A binder for this site on NifX, a nitrogen fixation protein from Chlorogloeopsis, had to cover nonpolar side chains and exposed backbone while accommodating the lysines and arginine among them. Burying such a surface favors association, but stripping water from a charge is costly unless a partner replaces it.

Target sequence: MKIAFATTDRINVNAHFGWAQEIDVYEISASGYNFVETLKFDGKSKKLEVESQQDESKIKTNKDSESDDKVAAKLEALADCAIVYVASIGGIPAAKLIKQGVMPVRPHSEQEDIAFILNKLVQTLQGNPPPWLRKALQK

Starting binder: DDQEEDEDEFLEEMAESQLEIFDEIVEELMDMFEDSDNDEEKNEELYEIAKRVKDMLSDFFDDDEYGKNFSSEVKKKARKLKKYLKDIIKKLR

Backbone model:
């Protein structure tokens, strides 16, 4: 199954879903895990978002569908993932992921290392995984 | 045995973090429900989302082999969120 991680350093889950510019995708099974790809998005950093706010009227010319297209593109890029790890996420984006069959997960503050998470999930898959993880394997 | 105990701790801590996401989702669904009165398309979308969120919440927190290790506070909050979702689903039925 595929698991995605919103990250800025490719080591930790440290990016907000809406601002993530890079999402690392891994494939995982009871045999282990391997890196698949980095998904890249024209996400907005706080610094970039402040600068682009002055272009809001330019974006607002017939570009309102572009904002929807960016959300749809991000959801589409994650469509084959079962899980997406994020540092934080708003309720509406989370609901949209769930409607699509993608589970948003926030790691505990002491457990944000991607390799740690992957190793723990592999160990769980080698045992008797919980219902939510068994369903994720079937996607 | 040590591996099993480590996995239970990992899953319990993850479940605590998940409650925060589910809480935000349920808050948004309640707000959307209050705002969506008589809009059939919005109500259909809310109904589908609420059912999927409730199913996922149940898969995470229902008392099977892994759910028995969650704290009573975690279980109580999960049941409260599930109740909110059931109420939304009933009103949209």
């Amino acid at each position: 199954m595929k698991i995605a991680f919103a990250t800025t350093d490719r080591i930790n889950v440290n990016a907000h879903f809406g601002w993530a510019q890079e999402i690392d995708v891994y494939e995982i099974s009871a045999s282990g895990y391997n890196f698949v790809e980095t998904l890249k998005f024209d996400g907005k950093s706080k610094k970039l978002e402040v600068e682009s706010q002055q272009d809001e009227s330019k974006i607002k010319t017939n570009k309102d569908s572009e904002s929807d297209d960016k959300v749809a593109a991000k959801l589409e890029a994650l469509a084959d993932c079962a899980i997406v790890y994020v540092a934080s996420i708003g309720g509406i984006p989370a609901a949209k992921l769930i409607k699509q069959g993608v589970m948003p997960v926030r790691p505990h503050s002491e457990q944000e290392d991607i390799a740690f998470i992957l190793n723990k999930l592999v160990q769980t898959l080698q045992g008797n995984p919980p219902p939510w993880l068994r369903k994720a394997l079937q996607k | 045995d040590d591996q099993e105990e480590d996995e239970d701790e990992f899953l319990e801590e993850m479940a605590e973090s998940q409650l925060e996401i589910f809480d935000e989702i349920v808050e948004e669904l309640m707000d959307m429900f209050e705002d969506s009165d008589n809009d059939e398309e919005k109500n259909e979308e809310l109904y589908e989302i609420a059912k999927r969120v409730k199913d996922m919440l149940s898969d995470f927190f229902d008392d099977d082999e892994y759910g028995k290790n969650f704290s009573s506070e975690v279980k109580k909050k999960a049941r409260k969120l599930k109740k909110y979702l059931k109420d939304i689903i009933k009103k949209l039925r």

The binder began with its first helix along target P104 to H108 and T124, its second against I98, K99 and W132, and a following loop beside N128 to P130. All structures and binding effects came from computational models, and none was measured.

The first candidate, E13N/E20S/F22R, was predicted to bind far more weakly than the starting baseline. Binder N13 stayed against target H108 but lost the hydrogen bond to Q111, and S20 reduced a salt bridge with target R106 to a hydrogen bond. R22 put a charge near nonpolar target I98. Any of these could have contributed.

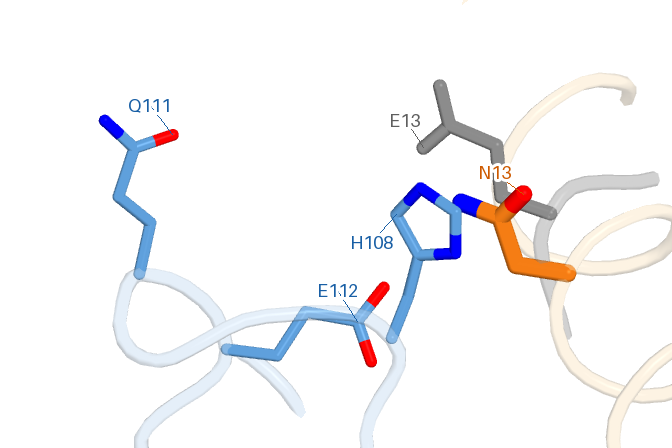
E13N beside target H108, Q111 and E112, with the old side chain gray, the new one orange and the target blue. Throughout, dashed lines are the polar contacts of just the one model drawn; the text counts only contacts that most of the models share.

E7Y/I21H/R52A left predicted affinity about the same, and the baseline stood. Binder Y7 gave up a hydrogen bond to target T124, H21 kept most of the isoleucine's contacts, and A52 traded target K99 for I98. Binder E24 took over the R106 salt bridge from E20, perhaps cushioning the losses.

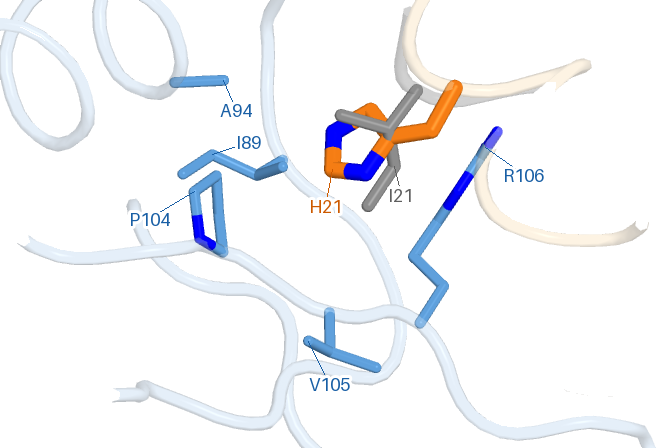
I21H among target I89, A94, P104, V105 and R106.

With E16R/I21M/F22I/D59E, the modelled interaction got weaker. Binder M21 additionally reached target A94, while R16 and I22 made no lasting contact. On the second helix, E59 kept the salt bridge to target K135 but left W132, and binder E45 lost its pairing with K99. Loosening that helix may have outweighed the methionine's reach.

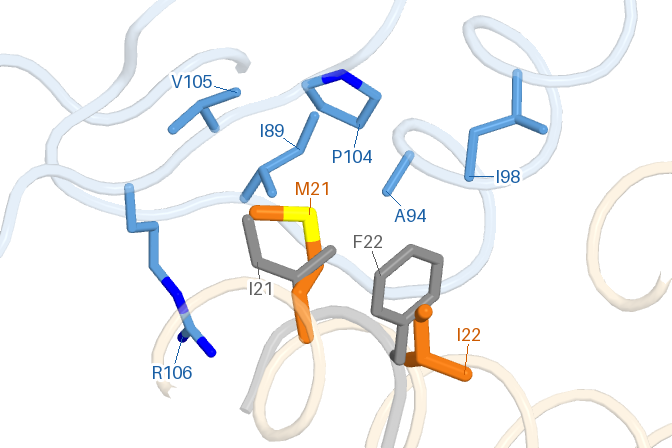
I21M and F22I with target I89, A94, I98 and P104 to R106.

E24S/I25V gave a predicted gain and became the baseline. Binder V25 sat against target A94 and A95, where isoleucine had met G91 and A94, and S24 only grazed G91. Binder R52 also gained contact with target I98. Smaller side chains plausibly suited this glycine- and alanine-rich helix start, where the target backbone lies close to the surface.

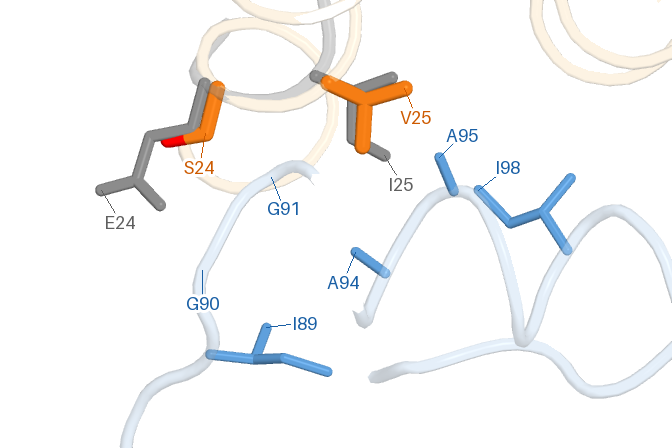
I25V and E24S facing target I89 to G91, A94, A95 and I98.

D6E/E13N made no appreciable predicted difference and was set aside. The longer binder E6 formed a salt bridge with target K120, but N13 again gave up Q111, and binder Y66 lost its hydrogen bond to the target N128 backbone. These effects may have cancelled.

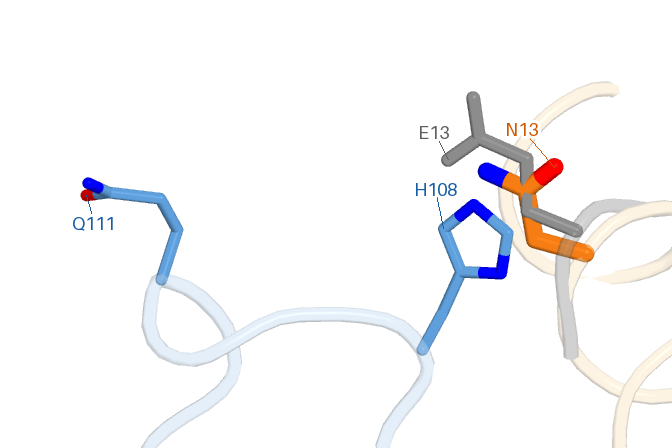
E13N next to target H108 and Q111.

Predicted affinity was higher for Q3R/E7R/E13N/E20Y, which was carried forward. Binder R3 made a backbone hydrogen bond with target Q123, and R7 lay along Q123 and T124 in place of the glutamate's hydrogen bonds. Binder F10 added target E112 and I117 to its neighbors. Better seating of this end of the first helix apparently outweighed the R106 salt bridge that Y20 surrendered.

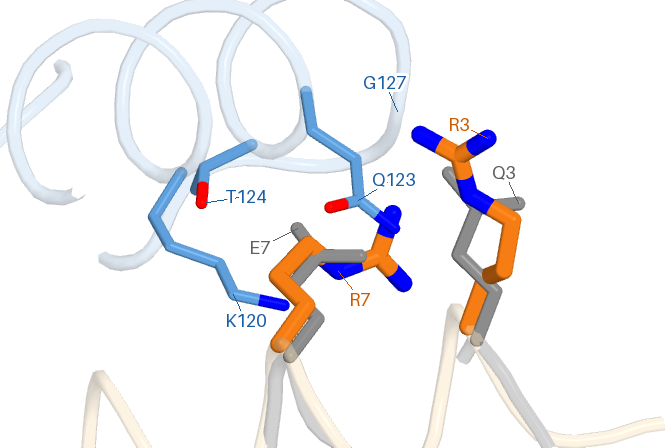
E7R and Q3R near target K120, Q123, T124 and G127.

R7Q/F10E/E28Y brought a large predicted loss. Binder F10 had nestled among target E112, F116, I117, K120 and L121, whereas neither E10 nor Q7 held any steady contact. Y28 shifted from target G91 toward A95 while keeping I92. Putting a carboxylate where a ring had filled a largely nonpolar pocket was the likeliest cause, although it was not tested alone.

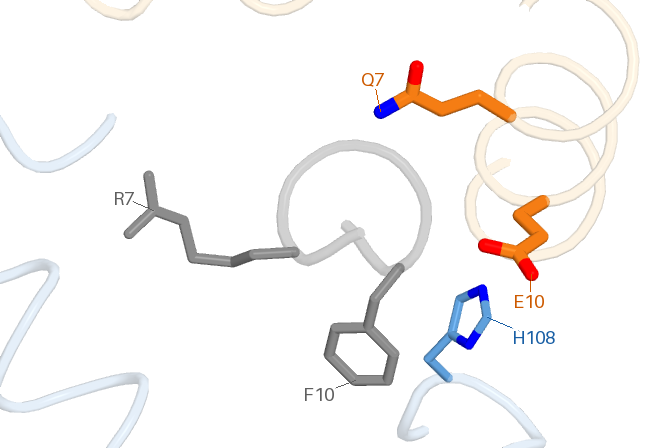
F10E and R7Q with target H108, the old binder superimposed on the new pose.

R7I/Q18A/Y66N was expected to hurt binding. Binder I7 still met target Q123 and T124, but A18 could not make the glutamine's hydrogen bond to the P104 backbone. N66 abandoned both the N128 backbone and the P129 and P130 rings that tyrosine had covered. Those two substitutions seemed the more probable causes.

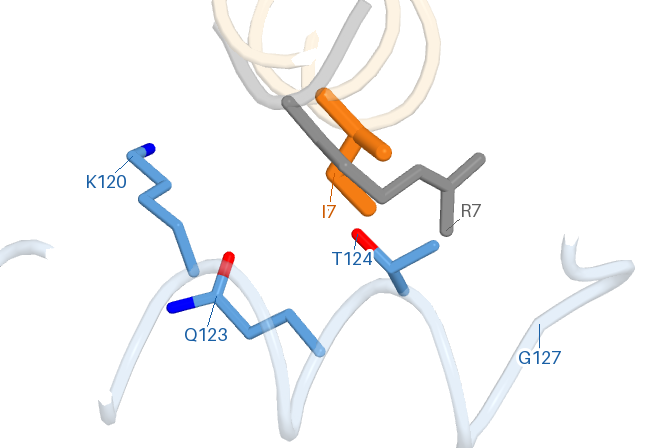
R7I with target K120, Q123, T124 and G127.

The modelled interaction became much weaker with M14F/S24N/V25W/I49Y. Binder F14 added target M103, W25 hydrogen-bonded to the G91 backbone, and Y49 moved from K99 toward I92 and K96, while N24 held no contact. Meanwhile, binder F10 lost target E112, F116 and I117. The bulky rings may have levered the first helix out of position.

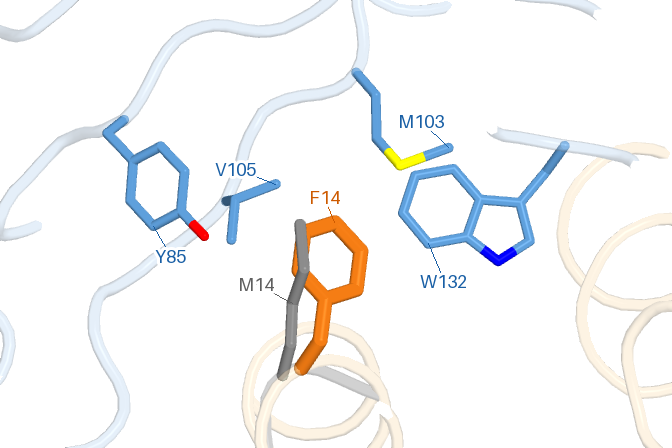
M14F among target Y85, M103, V105 and W132.

V25I/E45Y lowered predicted affinity. Binder I25 regained target G91, and Y45 still touched K99 but could not form the glutamate's salt bridge. The lost charge pair was a plausible cost, as was undoing part of the earlier trimming opposite the target's alanines.

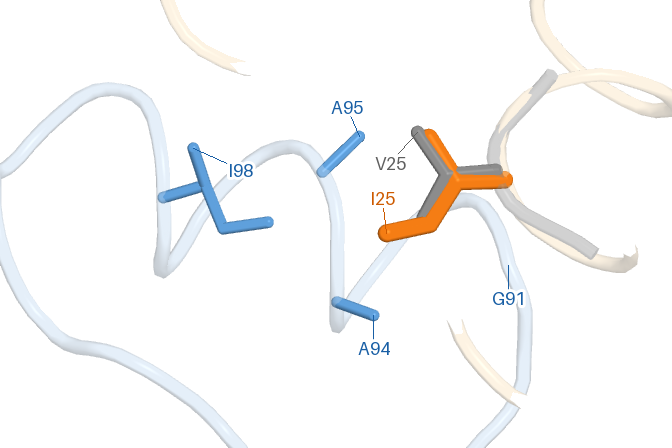
V25I opposite target G91, A94, A95 and I98.

I49L/M56Q was also predicted to bind more weakly. Binder L49 still met target A95 and K99, and Q56 still met I98 and M103, so their contacts alone did not explain the result. An amide probably suited that greasy patch less than methionine did, and binder E45, R52 and D59 each lost some packing.

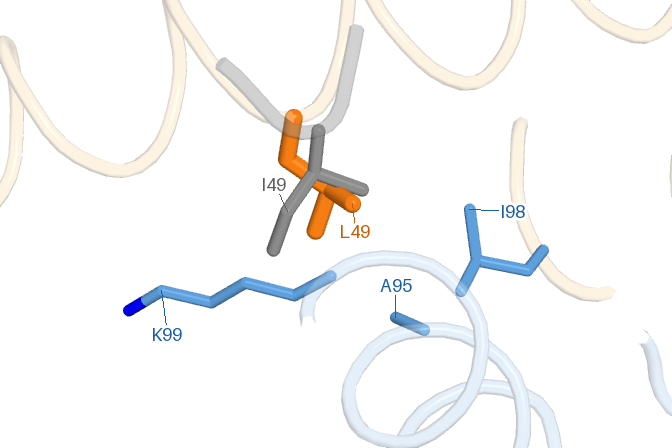
I49L beside target A95, I98 and K99.

For I49T/F60Y/Y66R, predicted affinity fell. The shorter binder T49 no longer reached target K99, while Y60 preserved the contacts with M103 and W132. R66 retained only target P130, losing P129 and the N128 hydrogen bond. As with N66, this suggested that a flat ring fitted the proline loop better.

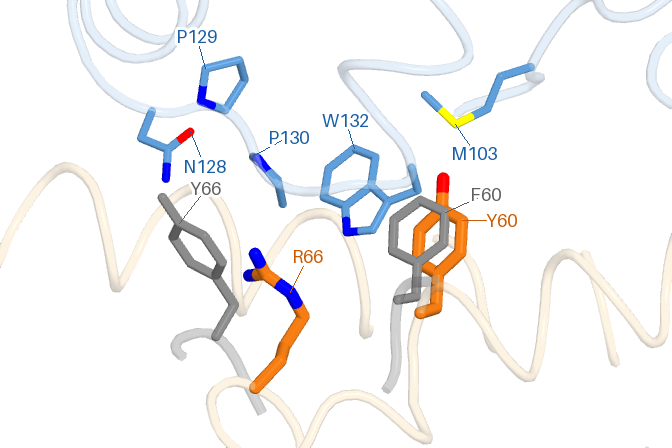
Y66R and F60Y with target M103, N128 to P130 and W132.

M14L/I21Q/R52I was predicted to bind about as well as the baseline, which was retained. Binder L14 kept target V105 and W132, I52 kept I98, and Q21 exchanged broad nonpolar contact for a hydrogen bond to the P104 backbone. New contacts from binder F22, E28 and L29 may have made up the difference.

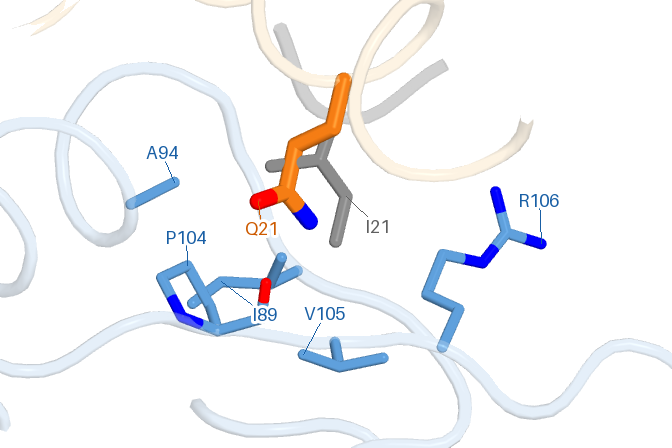
I21Q near target I89, A94 and P104 to R106.

A large predicted loss followed R52W/D59F. Binder W52 touched target K99 but no longer I98. F59 remained against target W132 and K135, yet lost P131 and the salt bridge. Since alanine and isoleucine had been tolerated at binder position 52, the tryptophan's bulk or the unpaired lysine looked more responsible than the missing arginine.

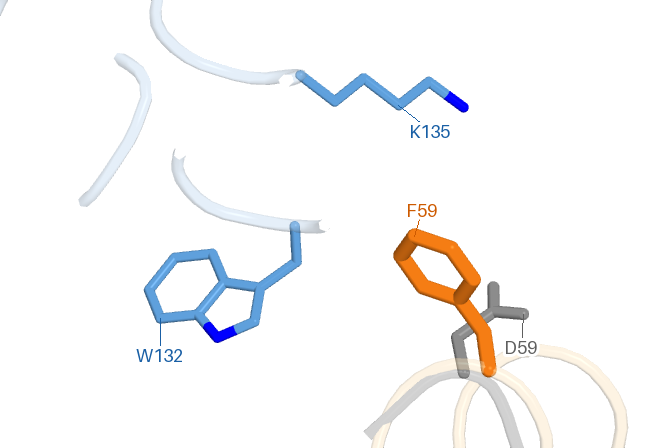
D59F with target W132 and K135, the old binder superimposed on the new pose.

D6E/M14I/S17L was predicted to bind more tightly and replaced the baseline. Binder E6 paired with target K120, and I14 held V105 and W132 while releasing Y85. L17 swapped serine's hydrogen bond to target H108 for packing against R106 and H108. D6E had brought no net gain alongside E13N, so the added nonpolar contact may have mattered, though nothing isolated it.

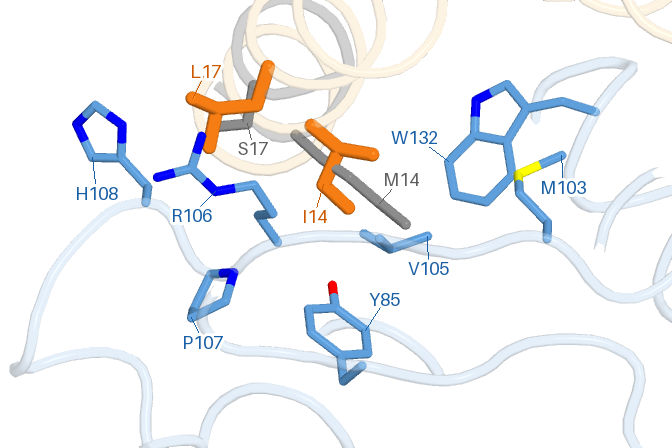
M14I and S17L among target Y85, M103, V105 to H108 and W132.

L11I/L17F/I21V/E28I weakened the modelled interaction. Binder I11 added target W132 and I28 kept G91 and I92, but F17 moved from H108 to V105. V21 lost the isoleucine's hold on target I89 and P104 to R106, merely brushing its neighbors. Valine was probably too short and, unlike glutamine, had no hydrogen bond to offer instead.

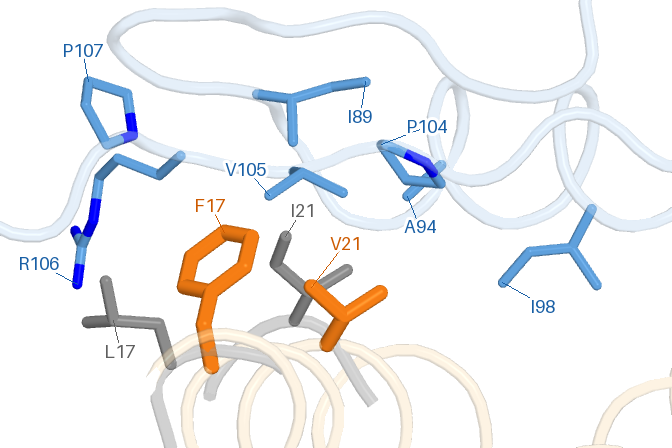
I21V and L17F with target I89, A94, I98 and P104 to P107.

The best design combined E24S/I25V, Q3R/E7R/E13N/E20Y and D6E/M14I/S17L. Its predicted affinity was far higher than that of the start, and its interface was modelled with confidence.

Final binder: DDREEERDEFLENIAELQLYIFDSVVEELMDMFEDSDNDEEKNEELYEIAKRVKDMLSDFFDDDEYGKNFSSEVKKKARKLKKYLKDIIKKLR

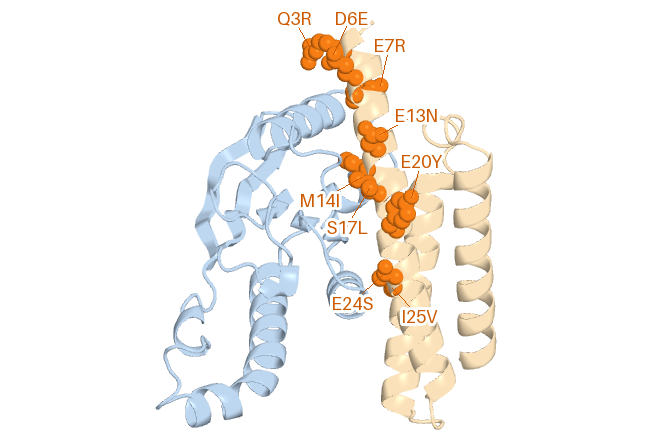
The final complex, with the target pale blue, the binder pale orange and side chains that differ from the start as orange spheres.

Because changes always came in groups, preferences at single positions remained inferences. On the binder's first helix, the predictions favored phenylalanine at 10 for the target F116, I117 and L121 pocket, and medium aliphatic side chains at 14 and 17 against V105, W132, R106 and H108. They also favored glutamine at 18 for the P104 backbone, a side chain at 21 long enough to reach P104, and small residues at 24 and 25 opposite G91 to A95.

Further along, they favored nonpolar binder I49, M56 and F60 over target A95, I98, M103 and W132, with Y66 on the proline loop. Acidic binder residues at 6, 45 and 59 complemented target K120, K99 and K135, whereas a salt bridge to R106 appeared dispensable. The predictions argued against a charge at binder position 10, added aromatic bulk at 14, 25, 49 and 52, and trading the acids at 45 and 59 for rings.